# Fitting a minibinder to Streptomyces profilin

The helical surface of this Streptomyces profilin mixes aromatic rings with charged and polar groups. A binder faces a chemical trade: covering the greasy parts is favorable, but polar groups buried along the way lose their water and need new partners.

The target sequence: MRERWQKFMGQGDDFGDQYQRPGGQWSTKPGDEWQQYMDYYLMGSGAFSSGVILDFEGRTLATSYDIQVTEKEGYLLGALVDEPENLGTRSVRIGGNEYANLGHEVRTLYGSNGFNGFLAAKSRTALVACLYVEGQPRSDASNVLEKFVDFLVKKGL

The starting binder, 90 residues long: MSEEMREIVREFFREGMAYIRSLHAKPGDDEDFEVNQANVVKFYAERMFKEAGLYDELMDQLGVDNTDELFDKFSDATEDIYEEVVEEFQ

The two are predicted to dock like this:
């Protein structure tokens, strides 16, 4: 199985049969490792409906596939995470969704849109943004995000 | 879902189970992560449907109009397949 993940990129170019998924190894490219971390630790928690990991220029390193975060959205989100002043009257767009009621706790920016919300925080090298929906408590989501960012920092990321 | 689609789900679930076992960076004794295996496998399978160009077909067979409801409907409709695949890996 490990070797299948290491070769994944080599088989991803040819889907042969329309309904058949070729096995393979994961690429050693940085984005692929980010995707594995997100899949397992972030999405596997059940605390979020969607997630994205971005570099500090707003480029996507990993995604849950159900959202598209533009480079502009990612850059502006990262700036808000760094500069939490005067958040109360602002909104932010993430994956085309608008969030308001912005707040900041230590290193984590948060906001809401009705019962839905987001949390975002930076590791040493990346911006992690997670969306939760009704039925996913913000407190659980915050706990998971904090642990995930700590994990990344321990890895030097 | 058609029998064909159910077989595709089964294969993706098998791949997802093998994926989990191959991960190098699983939480160790020093990390208190709560990882739900079913979430990882089912999220993995949903992604594979997207990469295979089968997302629209999956949504159609589940009777959903958009991706907001897709994961819950997918999870409910495939729980029996997931349980069978988990048994294969026990």
């Amino acid at each position: 199985m490990r070797e299948r993940w290491q070769k994944f990129m080599g088989q991803g170019d040819d889907f042969g049969d329309q309904y058949q998924r070729p096995g393979g190894q994961w690429s050693t490219k940085p984005g692929d490792e980010w995707q594995q971390y997100m899949d397992y630790y972030l999405m596997g928690s059940g605390a979020f409906s969607s997630g994205v990991i971005l570099d500090f220029e707003g480029r996507t390193l990993a995604t849950s596939y159900d959202i598209q975060v533009t480079e502009k959205e990612g850059y502006l989100l990262g700036a808000l995470v760094d500069e939490p002043e005067n958040l109360g009257t602002r909104s932010v767009r993430i994956g085309g969704n608008e969030y308001a009621n912005l707040g900041h706790e230590v290193r984590t920016l948060y906001g809401s849109n009705g019962f839905n919300g987001f949390l975002a925080a930076k590791s040493r090298t990346a911006l992690v943004a997670c969306l939760y929906v009704e039925g996913q408590p913000r407190s659980d989501a915050s706990n998971v995000l904090e642990k995930f960012v700590d994990f990344l920092v321990k890895k030097g990321l | 879902m058609s029998e064909e689609m159910r077989e595709i789900v089964r294969e993706f679930f098998r791949e997802g189970m093998a994926y989990i076992r191959s991960l190098h960076a699983k939480p160790g004794d020093d990390e208190d992560f709560e990882v739900n295996q079913a979430n990882v496998v089912k999220f993995y399978a949903e992604r594979m449907f997207k990469e295979a160009g089968l997302y629209d077909e999956l949504m159609d067979q589940l009777g959903v109009d958009n991706t907001d409801e897709l994961f819950d409907k997918f999870s409910d409709a495939t729980e029996d397949i997931y349980e069978e695949v988990v048994e294969e890996f026990q």

All complexes here are computer models, and every binding outcome is predicted from them rather than measured. Each step mutates the parent, meaning the best design so far, and is compared with it. Mutations are always in the binder.

## Step 1: F43N

F43N, in helix 2, is predicted to be tolerated. Like phenylalanine, asparagine rests against target M43, and it adds a hydrogen bond to that residue's backbone. With no net gain, the parent stays.

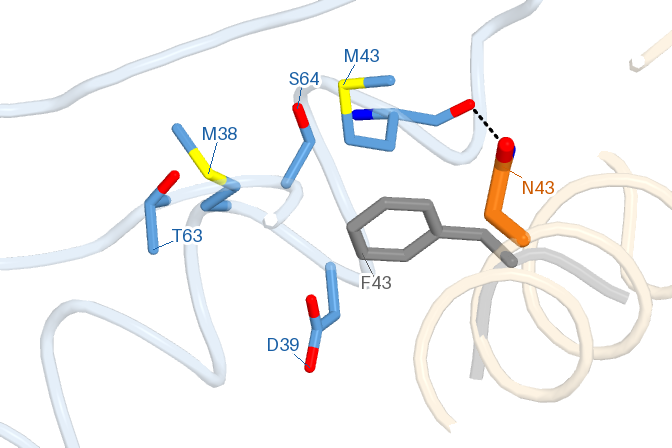
F43N, with the old side chain gray, the new one orange, and target residues including D39 and M43 blue. Only one of the repeated predictions is pictured each time, with dashes for its possible hydrogen bonds; the discussion ignores those that don't recur across predictions.

## Step 2: P27F

P27F, in helix 1, makes a far better predicted binder. Proline meets only target Y40, whereas phenylalanine spreads across Q36, Y37, Y40 and Y41. Binder K26 also gains a salt bridge to target E33, though binder V35 and V40 lose some packing. Fuller coverage of the tyrosine patch probably drives the gain, and P27F is carried forward.

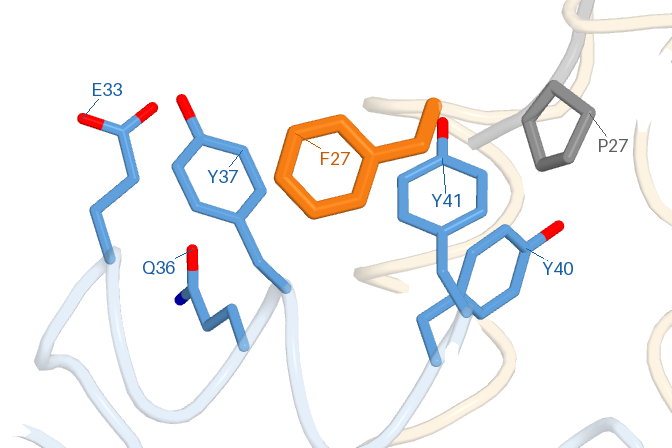
P27F near target Q36, Y37, Y40 and Y41, with the old binder overlaid on the new pose.

## Step 3: F33R

The loop mutation F33R is predicted to be severely damaging. Phenylalanine nestles among target Y41, K147, F148 and F151, while arginine retains only Y41. A flexible, charged side chain likely suits this aromatic pocket poorly, especially beside a lysine.

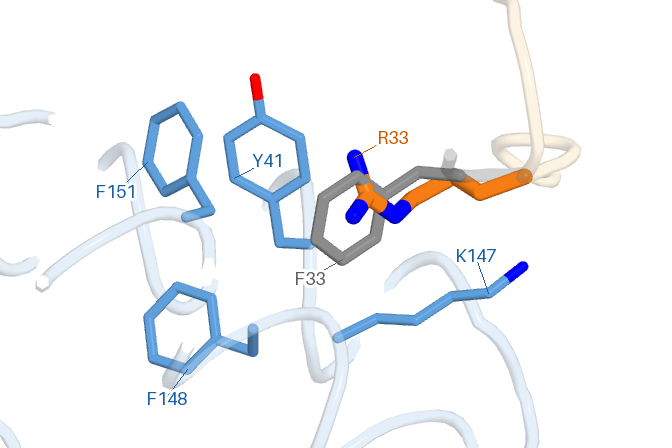
F33R among target Y41, K147, F148 and F151.

## Step 4: Y19F

Y19F, in helix 1, gives a far poorer predicted binder. Tyrosine lies against target Q36 and D39 and hydrogen-bonds to D39. Phenylalanine touches target W26 and D39 but cannot make that bond, and new hydrogen bonds elsewhere do not compensate. The carboxylate seems to need the hydroxyl as a partner.

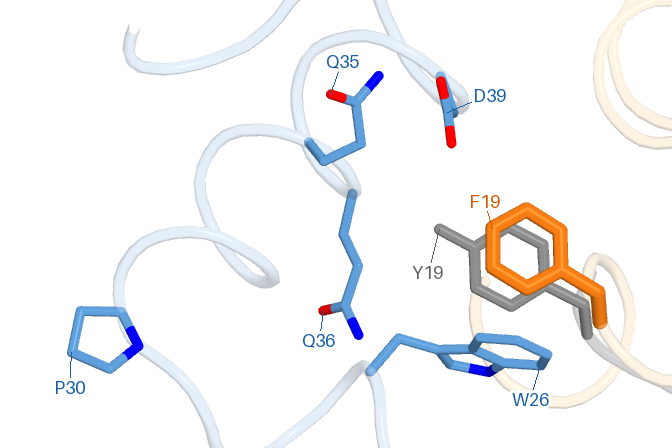
Y19F beside target W26, Q36 and D39.

## Step 5: R47L

In helix 2, R47L is predicted to be highly damaging. Arginine forms a salt bridge with target D39 and leans on Q35 and Y65. Losing the charge is a plausible cause, but the variant cannot be placed reliably on the target, so leucine's contacts are unknown.

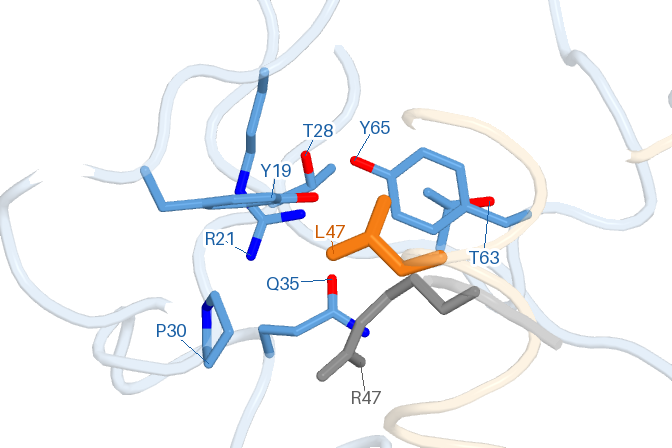
R47L overlaid on the parent's pose, near target Q35, T63 and Y65.

## Step 6: I20Y and N36S

Together, I20Y in helix 1 and N36S in the following loop are predicted to be advantageous. Position 20 still touches target Y40, and position 36 keeps its backbone hydrogen bond to target G44. The additions lie elsewhere: binder D32 and N39 hydrogen-bond to target K147 and G44 respectively, and binder V40 regains target Y40. The region may settle more snugly, though neither mutation can be credited alone. Both join the parent.

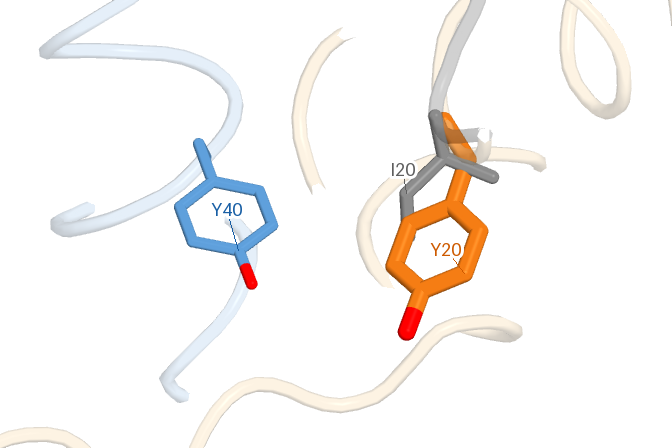
I20Y beside target Y40.

## Step 7: V40M

V40M, in helix 2, yields a poorer predicted binder. Methionine keeps valine's contact with target Y40 and extends to D39, but binder Y19, N39 and R47 each give up some contact. The longer side chain may crowd its neighbors.

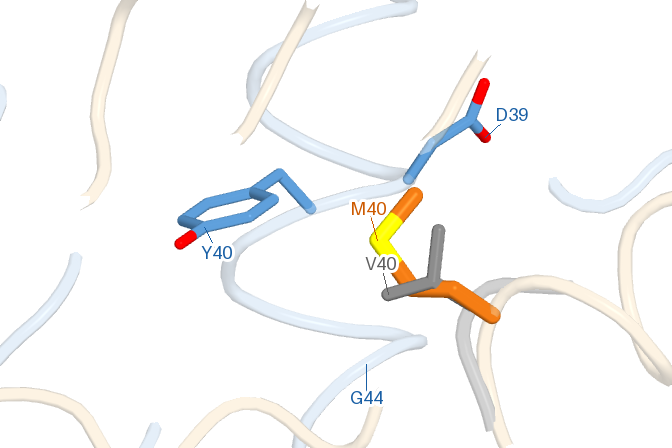
V40M near target D39, Y40 and G44.

## Step 8: F33T and D68F

Combining F33T in the loop with D68F in helix 4 is predicted to be damaging. Threonine holds target Y41 but loses K147, F148 and F151. Position 68 trades a hydrogen bond to target N116 for contact with V133. The vacated pocket echoes F33R, although either mutation could contribute.

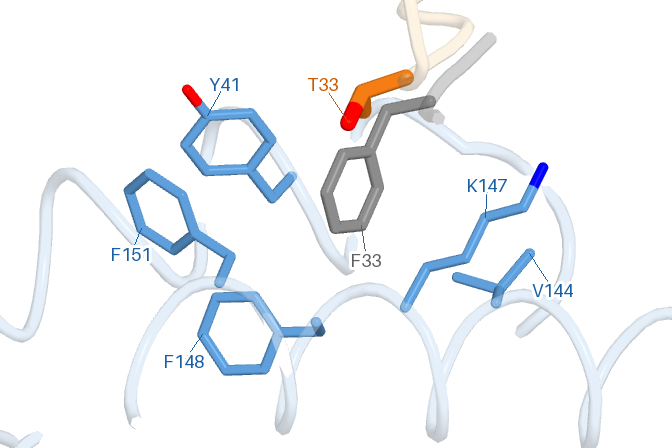
F33T among target Y41, K147, F148 and F151.

## Step 9: E11L and A18V

E11L and A18V, both in helix 1, leave predicted binding about level. Leucine keeps glutamate's contact with target F15 but loses W5. Valine only grazes target Y19 and S27, where alanine has no consistent partner. Neither mutation is kept.

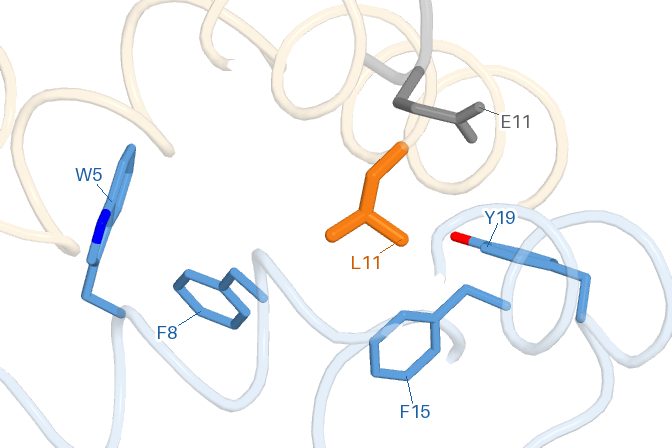
E11L near target W5, F8, F15 and Y19.

## Step 10: Y20F and M48Q

Y20F in helix 1 and M48Q in helix 2 are predicted to be tolerated together, and the parent stands. Either ring at position 20 meets target Y40, suggesting that this hydroxyl is dispensable. Position 48 stays peripheral, brushing target Y19 and W26 instead of F8.

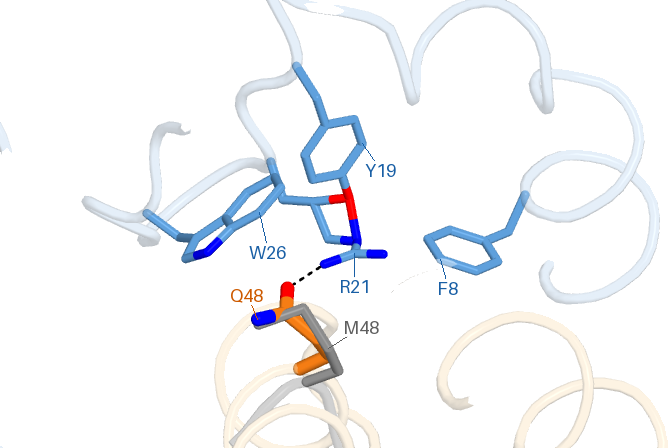
M48Q near target F8, Y19, R21 and W26.

## Step 11: E11I

E11I is an equivalent predicted binder and is not retained. This helix 1 side chain moves from target W5 and F15 to M9 and Y19, perhaps swapping one modest patch of contact for another.

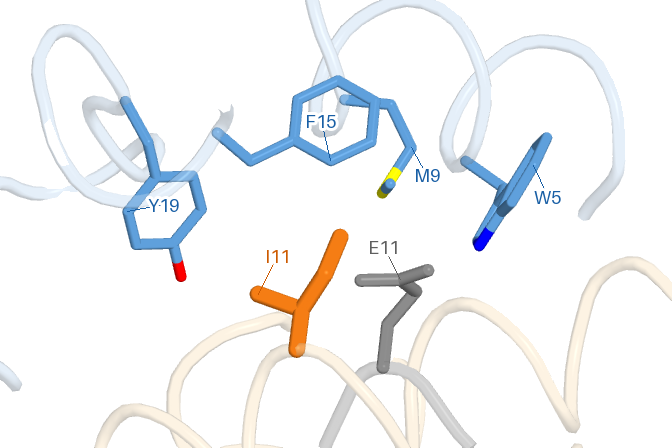
E11I near target W5, M9, F15 and Y19.

## Step 12: Y20I and F43S

Y20I with F43S produces a poorer predicted binder. The two positions still touch target Y40 and M43 respectively, but the contacts that binder N39 and V40 gain in step 6 disappear. That hints at a role for a ring at position 20, though the small serine could also be responsible.

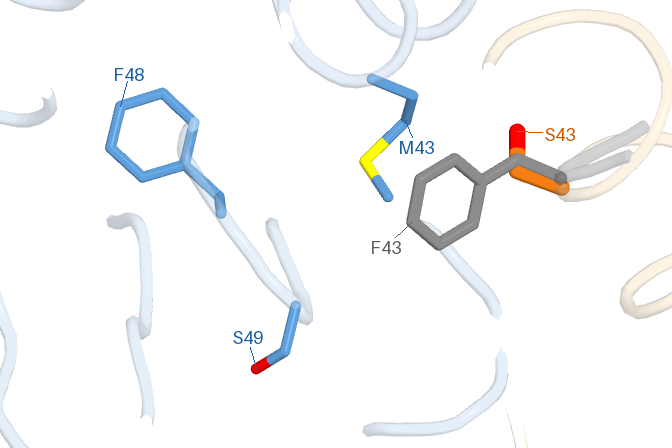
F43S near target M43, F48 and S49.

## Step 13: D30T

The loop mutation D30T is predicted to be neutral and is set aside. Aspartate skims target Y41 and F151, while threonine hydrogen-bonds to Y41. Packing lost elsewhere may offset the bond, or it may simply replace one made to water.

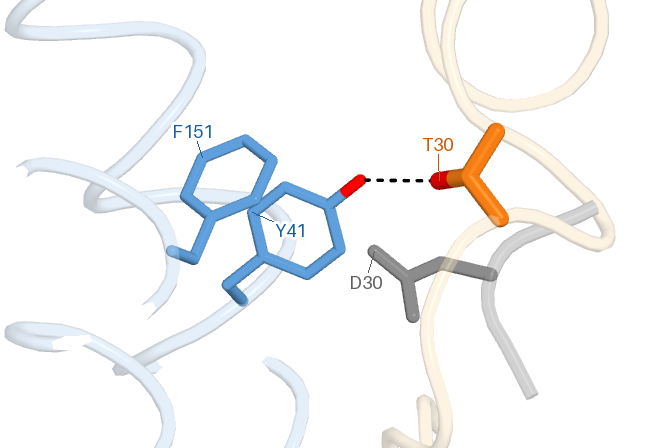
D30T beside target Y41 and F151.

## Step 14: F27L and F43H

F27L and F43H are predicted to be tolerated as a pair, leaving the parent in place. Leucine loses target Q36 but still covers Y37, Y40 and Y41, and histidine preserves the contact with target M43. Hydrophobic bulk at position 27 thus appears more important than aromaticity.

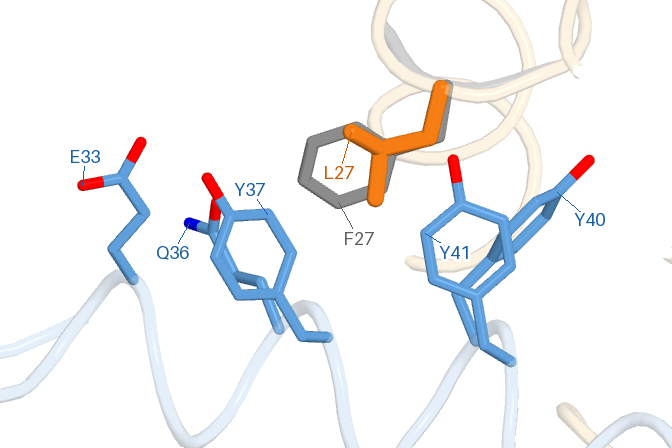
F27L near target Q36, Y37, Y40 and Y41.

## Step 15: I8Q and E34Y

I8Q in helix 1 plus E34Y in the loop gives a comparable predicted binder, which is not kept. Position 8 lets go of target W5, while tyrosine settles against target S45, which glutamate hardly reaches. The binder also shifts on the target, making the effects difficult to separate.

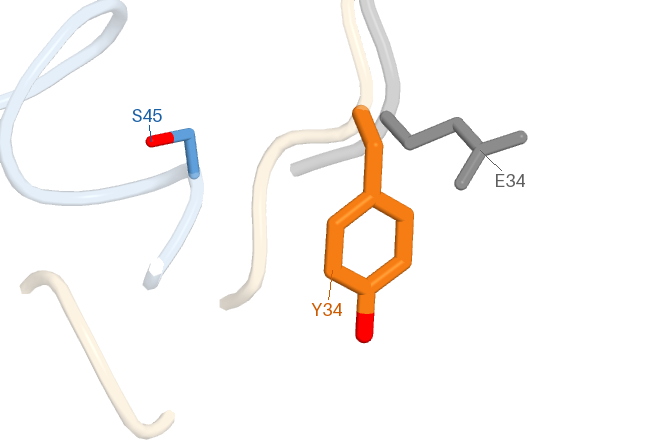
E34Y beside target S45.

## Step 16: H24V

H24V, in helix 1, is predicted to be tolerated, and the parent is unchanged. Histidine's hydrogen bond to target Y40 gives way to a glancing touch, and binder N39 loses its bond to target G44. Neither bond seems essential.

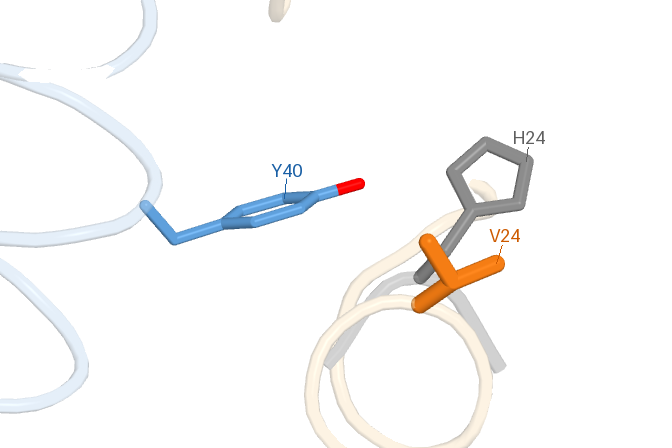
H24V beside target Y40.

## Step 17: E11H

Predicted binding is about the same with E11H, so it is not adopted. Histidine keeps target W5 and exchanges F15 for M9. As with leucine and isoleucine, this helix 1 position shows little apparent preference.

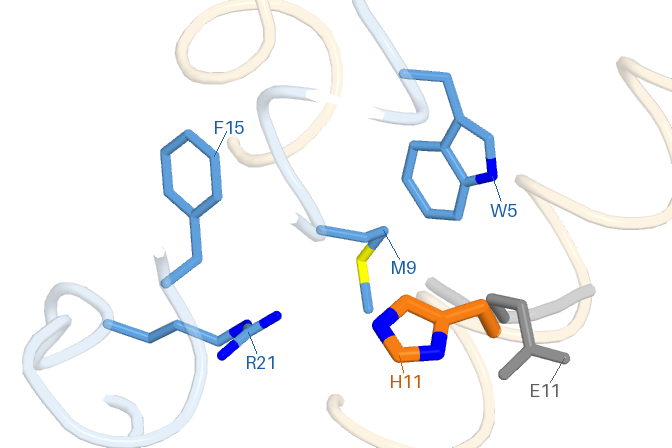
E11H near target W5, M9, F15 and R21.

## The best design: P27F, I20Y and N36S

The design from step 6 is the best overall. It is a far better predicted binder than the start, and its interface is modelled with confidence.

Its sequence: MSEEMREIVREFFREGMAYYRSLHAKFGDDEDFEVSQANVVKFYAERMFKEAGLYDELMDQLGVDNTDELFDKFSDATEDIYEEVVEEFQ

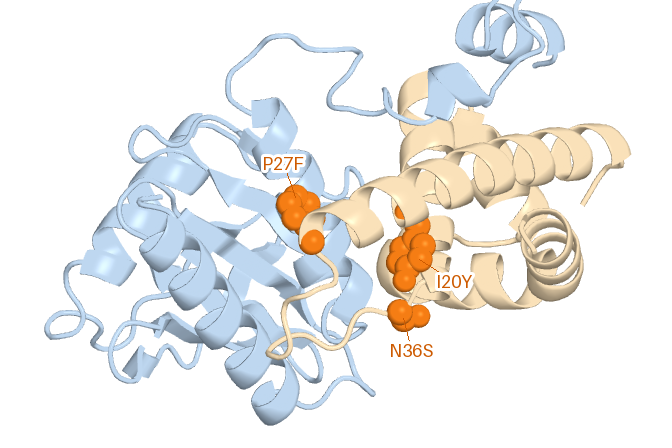
The whole final complex, with the target pale blue, the binder pale orange, and the P27F, I20Y and N36S side chains as orange spheres.

## What this target wants

The predictions favor hydrophobic cover for the target's aromatic patches. Binder position 27 does best with a bulky nonpolar side chain, phenylalanine or apparently leucine, across target Y37, Y40 and Y41. Binder F33 suits the pocket lined by target Y41, K147, F148 and F151. Beside target Y40, the models prefer compact valine at binder position 40 and possibly a ring at 20, whose benefit is seen only alongside S36.

They also favor polar partners for target D39: the hydroxyl of binder Y19 and the positive charge of binder R47. Binder position 11 is permissive, as is 24 toward valine, and 43 need not be aromatic.

The changes to avoid, on these predictions, are removing either partner of target D39, putting a charged or small polar residue at binder position 33, and lengthening binder V40 to methionine.